# Minibinder variants against phosphocarrier protein HPr

The target was the phosphocarrier protein HPr from Fibrobacterota.

Target sequence: MITKIFTVSNKLGIHARPAGMIVDITGQAKSDVSIVFEGSKANAKSILNVMMLAIPAGSEVKFEIDGDDEELVVQQLEKLFDDHFNEEPC

Starting binder sequence: QSRPLRTVKLMRRLKEERGFYELAQSLEALIKAYEDFEEYGEGVFIVGGPPFAIDDEAFEIIADYLAKEFYENNRDDPLAKDILDLWRAAQ

Predicted structure:
Amino acid sequence: MITKIFTVSNKLGIHARPAGMIVDITGQAKSDVSIVFEGSKANAKSILNVMMLAIPAGSEVKFEIDGDDEELVVQQLEKLFDDHFNEEPC
Amino acid sequence: QSRPLRTVKLMRRLKEERGFYELAQSLEALIKAYEDFEEYGEGVFIVGGPPFAIDDEAFEIIADYLAKEFYENNRDDPLAKDILDLWRAAQ
């Protein structure tokens, strides 16, 4: 299992579009993927579960990734967050 | 027909089919929020957490992912593929 913390650096935070981009990665993963924000834990393979966390810009969010492809999933998520979901950065 | 109206037609059909009530409930809440957006300029989607503002883009994204997630979770049900195909055709 890999635990990785990312910073949400796009101005609008995790609204529907970034949530969908996360699910594009996690939905193809063989690993179990959880997303954790302020004590709430959600299945990162469901767009509604990701959106329910209502993660704002500037926040730190934790991913827990457990499975055979966990290293690939972490790399894909790292790129997505580093690219600010292809949105305007903070 | 606009994309939101096509989604309303799909939701109506889903309500009539057994085994899809959870999807129908989520789409119904989403459609209500979109109708409020169209009528009042503000629509709010609530699914057990903080409310989300709904506009044209948010509606299309959420509806598309719900249809895809339903299909992926129910691949052995031929109705699940029909639903995804109907959604894609309505785009």

Every structure and binding outcome described here was computed, not measured.

Mutant 1. Predicted binding after binder Ala58 to Trp deteriorated sharply against the starting design, the first incumbent. Ala58, in helix 3, had only grazed target Ala16, and with Trp the binder could not be placed reliably. The bulky indole probably had no room so close to the target.

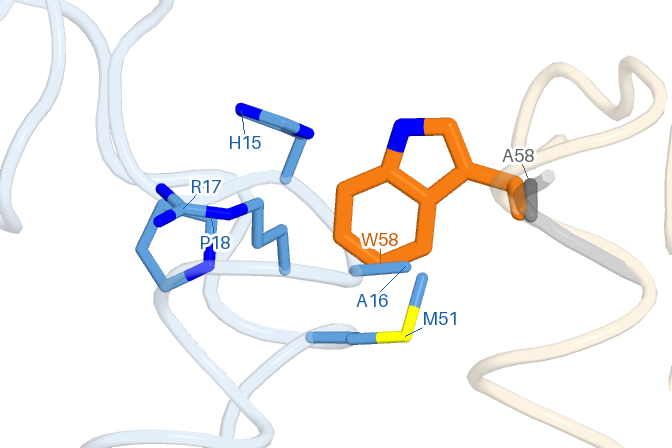
Ala58 to Trp laid onto the earlier pose, with the old side chain gray, the new one orange and target residues, including His15, Ala16 and Arg17, blue. These views use one predicted model apiece and draw its polar contacts as dashes; the text goes by what most predictions agree on, which may be fewer bonds.

Mutant 2. It seemed that binder Ile61 to Phe left predicted affinity much lower. Ile61, in helix 3, had rested against target Ala16 and Arg17, whereas the mutant had no dependable binding mode. A rigid aromatic ring may have been too large for this spot.

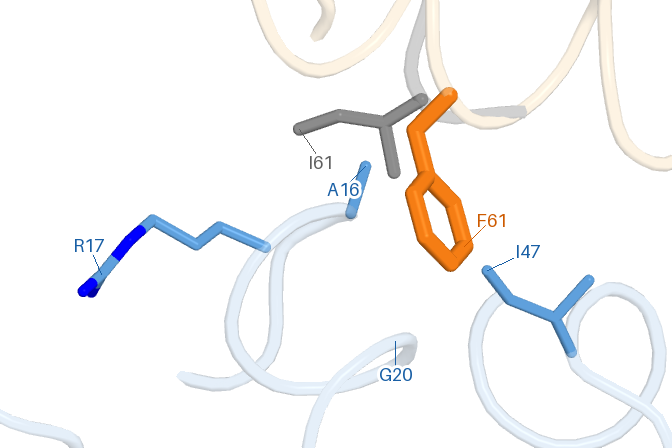
Ile61 to Phe beside target Ala16, Arg17, Gly20 and Ile47.

Mutant 3. With Phe52 to Glu, the binder was expected to bind less avidly. In strand 2, Phe52 had covered target Met51 and Ala54; with Glu, the arrangement of the complex was uncertain. Putting a carboxylate on this nonpolar patch would plausibly cost both packing and hydration.

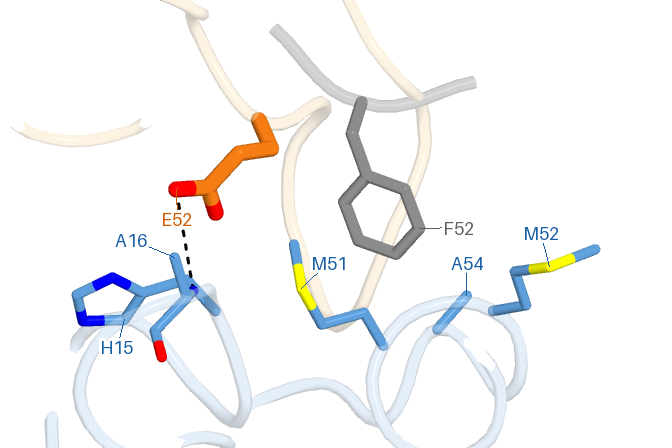
Phe52 to Glu near target His15, Met51 and Ala54.

Mutant 4. The variant combining Ala58 to Glu, Ile62 to Leu and Leu66 to Phe, all in binder helix 3, was predicted to be strongly affinity-lowering. In the incumbent, Ala58 lay near target Ala16, Ile62 met Ala16 and Met51, and Leu66 met Leu48. No trustworthy complex emerged, and the added charge could not be separated from the altered hydrophobic shapes as a cause.

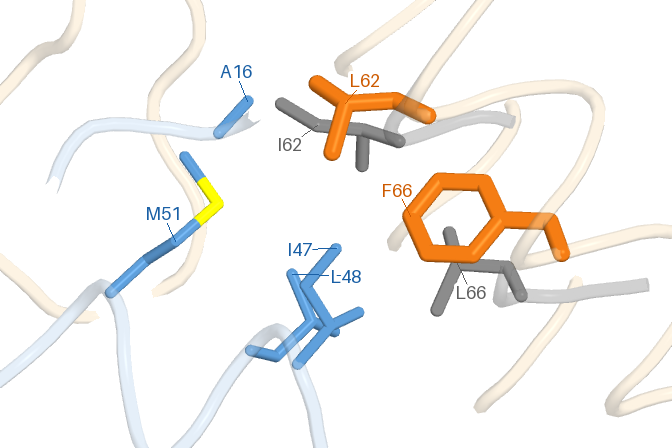
Ile62 to Leu and Leu66 to Phe with target Ala16, Ile47, Leu48 and Met51.

Mutant 5. Modelled binding after binder Phe52 to Val, Ile61 to Trp and Glu69 to Trp deteriorated greatly. Phe52 and Ile61 had supplied packing, while Glu69, in helix 3, had touched target Ser46 and hydrogen-bonded to the Ile47 backbone. The mutant could not be positioned with confidence. Lost packing, crowding or the missing hydrogen-bond acceptor could each have contributed.

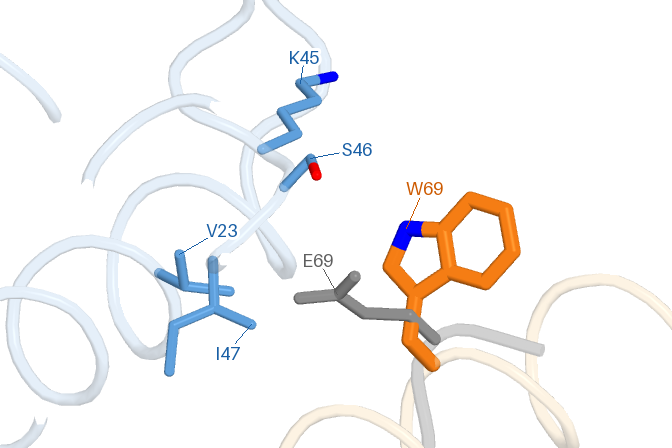
Glu69 to Trp laid onto the earlier pose, near target Lys45, Ser46 and Ile47.

Mutant 6. Binder Tyr65 to His appeared to leave computed affinity much higher, and this mutant became the incumbent. Both helix 3 residues hydrogen-bonded to target Asp24 and the Gly20 backbone, and both lay against Gly20, Val23 and Ile47. Only the packing against Asp24 disappeared. The smaller imidazole may have reached the same polar partners with less crowding.

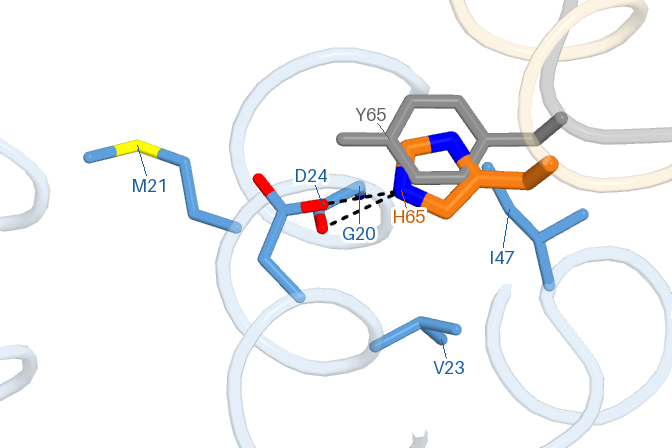
Tyr65 to His among target Gly20, Val23, Asp24 and Ile47.

Mutant 7. With Leu66 to Tyr, the binder was predicted to bind far less avidly than the His65 incumbent. Leu66 had sat against target Leu48, which Tyr hardly reached, suggesting that the ring fitted poorly. A salt bridge appeared between binder Glu57 and target Arg17 but did not compensate.

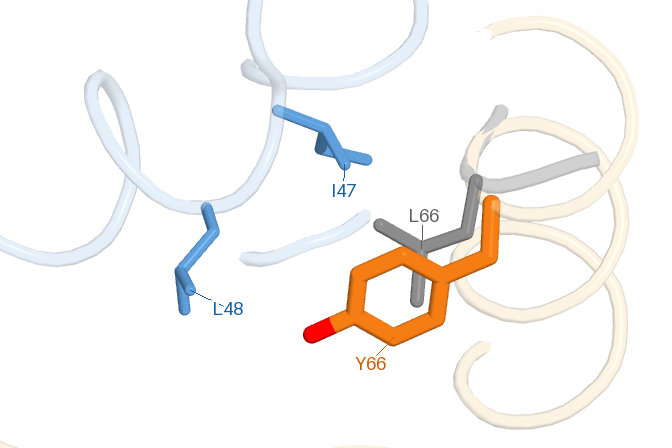
Leu66 to Tyr beside target Ile47 and Leu48.

Mutant 8. Binder variant His65 to Ile was computed to be severely affinity-lowering. No reliable complex remained. Unlike His and Tyr, Ile has no side-chain group that can hydrogen-bond to target Gly20 or Asp24, so hydrophobic contact alone was probably insufficient here.

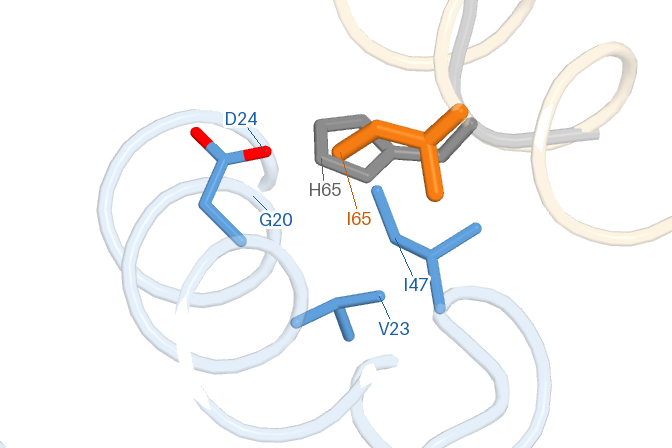
His65 to Ile with target Gly20, Val23, Asp24 and Ile47.

Mutant 9. Predicted binding after binder Val47 to Met, Phe52 to Leu and Leu66 to Ile deteriorated. In strand 1, Met47 only brushed target Met52, against which Val had packed. Leu52 kept target Met51 but lost Ala54, while Ile66 still met target Leu48. Thinner packing by the strands was a plausible cause, although no substitution was isolated.

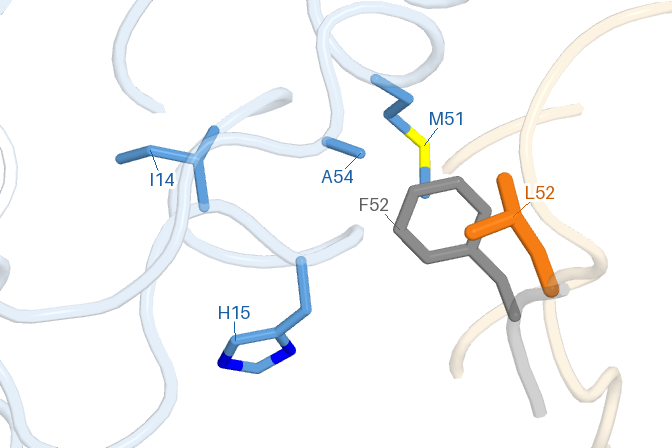
Phe52 to Leu near target Ile14, His15, Met51 and Ala54.

Mutant 10. It seemed that binder Leu66 to Lys left modelled affinity lower. Lys still lay against target Leu48, so the contacts alone did not explain the drop. Its methylene chain may have partly replaced Leu while bringing an unfavorable charge to a hydrophobic surface.

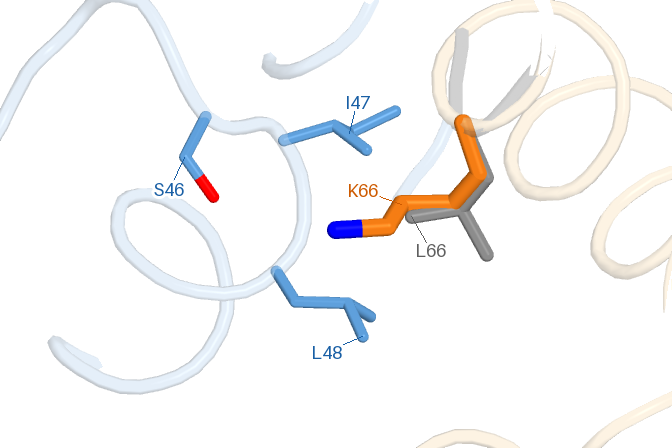
Leu66 to Lys beside target Ser46, Ile47 and Leu48.

Mutant 11. With Phe52 to Gln, Lys68 to Tyr and Glu69 to Gln, the binder was expected to bind much less avidly. Gln52 traded packing against target Met51 and Ala54 for a hydrogen bond to the Met51 backbone. Position 68, in helix 3, lost its faint contact with target Asp24. Gln69 stayed against target Ser46 but lost the bond to the Ile47 backbone. Together, the losses apparently outweighed the new bond.

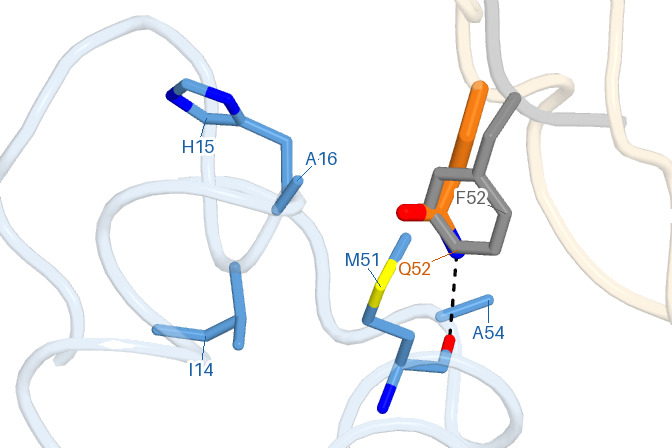
Phe52 to Gln near target His15, Met51 and Ala54.

Mutant 12. Binder variant Pro50 to His was predicted to be affinity-enhancing and became the incumbent, retaining His65. This strand 2 position touched target Ala54 before and after, so the contacts offered no clear explanation. His may have covered that surface better, or removing Pro may have relaxed the strand.

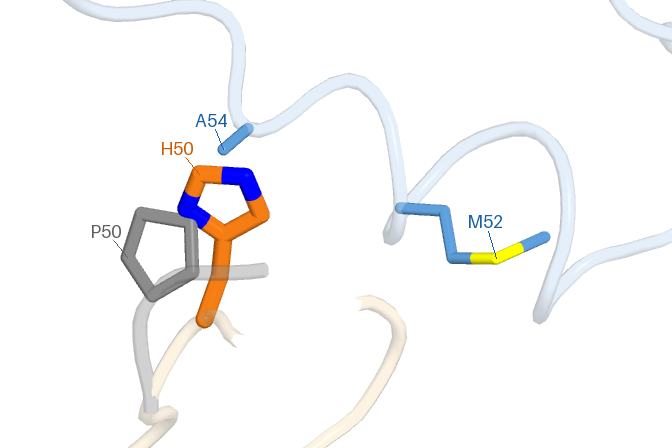
Pro50 to His beside target Met52 and Ala54.

Mutant 13. Computed binding after binder Lys15 to Ala, Glu72 to Asn and Asp82 to Leu improved greatly, and all three substitutions joined the incumbent. Positions 15 (helix 1) and 82 (helix 4) had no lasting target contact before or after. Asn72, in helix 3, newly grazed target Gly27, and binder Val47 gained packing against target Met51. The benefit may have been indirect, through the binder's fold or charge, and could not be assigned to one substitution.

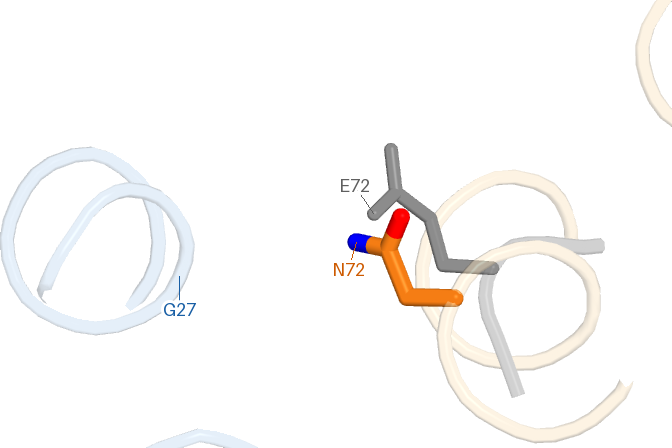
Glu72 to Asn near target Gly27.

Mutant 14. Binder Ile61 to Val appeared to leave predicted affinity about where it was, and the incumbent was kept. Val gave up packing against target Arg17 and only skimmed Ala16, Gly20 and Ile47, while binder Glu57 settled against Arg17, perhaps compensating. The position seemed to tolerate a smaller aliphatic residue better than an aromatic one.

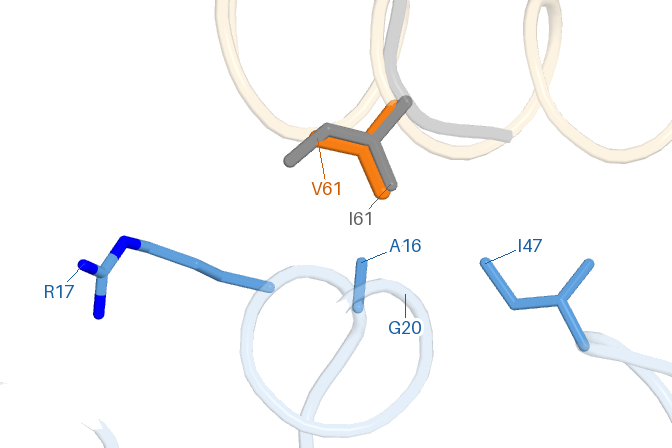
Ile61 to Val with target Ala16, Arg17, Gly20 and Ile47.

Mutant 15. With Val47 to Tyr, the binder was modelled as binding far less avidly. Val had touched target Leu48, Met51 and Met52, whereas Tyr kept only Leu48. Binder His50 and Phe52 both left target Ala54 for Met52, and Phe52 also lost target His15. The large ring probably displaced the strands across the target surface.

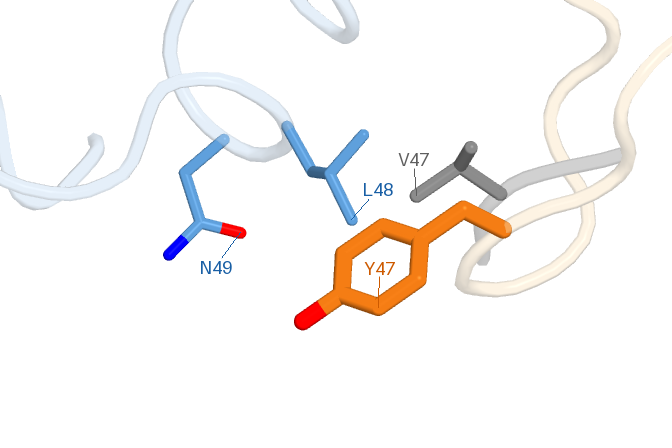
Val47 to Tyr, with the old binder laid onto the new pose, beside target Leu48 and Asn49.

Mutant 16. Binder variant Val47 to Glu was predicted to be affinity-lowering. Glu kept target Leu48 and Met52 but lost Met51, and binder Phe52 lost target His15. A charged group was presumably a poor match for this cluster of nonpolar side chains.

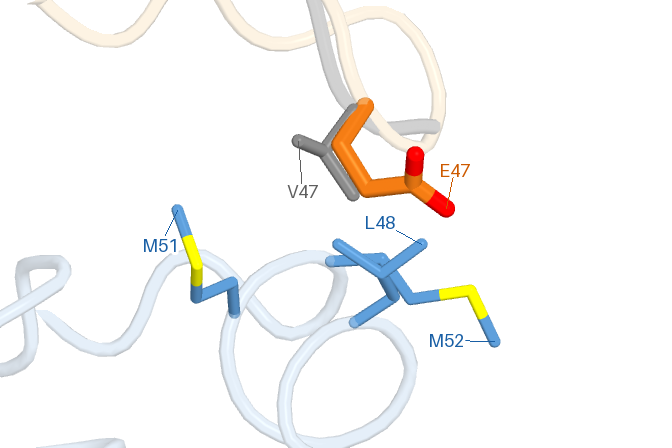
Val47 to Glu against target Leu48, Met51 and Met52.

The best design overall was mutant 13, which carried Lys15 to Ala, Pro50 to His, Tyr65 to His, Glu72 to Asn and Asp82 to Leu. Its predicted binding was far better than that of the starting design, and its interface was modelled with confidence.

Final binder sequence: QSRPLRTVKLMRRLAEERGFYELAQSLEALIKAYEDFEEYGEGVFIVGGHPFAIDDEAFEIIADHLAKEFYNNNRDDPLAKLILDLWRAAQ

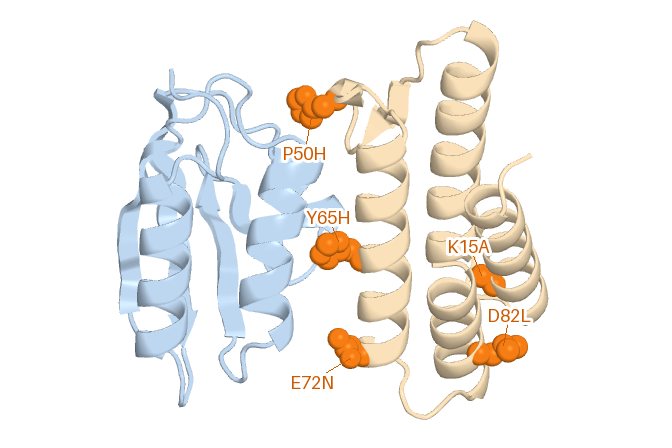
The final complex, with the target pale blue, the binder pale orange and side chains differing from the start as orange spheres.

The predictions favored a binder that covered HPr's hydrophobic surface with closely fitting nonpolar side chains. From the strands, Phe45 met target Leu48, compact Val47 met Leu48, Met51 and Met52, and aromatic Phe52 spanned His15, Met51 and Ala54. His was preferred over Pro at binder position 50, beside target Ala54. From helix 3, aliphatic Ile62 met target Ala16 and Met51, and Leu66 met Leu48. Binder position 61 accepted Ile or Val, and position 58 did best as small Ala.

Among the polar contacts, the clearest preference was for binder His65, hydrogen-bonded to target Asp24 and the Gly20 backbone. The favored design also paired Glu69 with the target Ile47 backbone and Glu57 with target Arg17, although neither was tested alone. The substitutions at binder positions 15, 72 and 82 were supported only as a set. The predictions disfavored large aromatics at binder positions 47, 58, 61 and 66, charges such as Glu at 47 or 52 and Lys at 66, and a purely aliphatic residue at 65.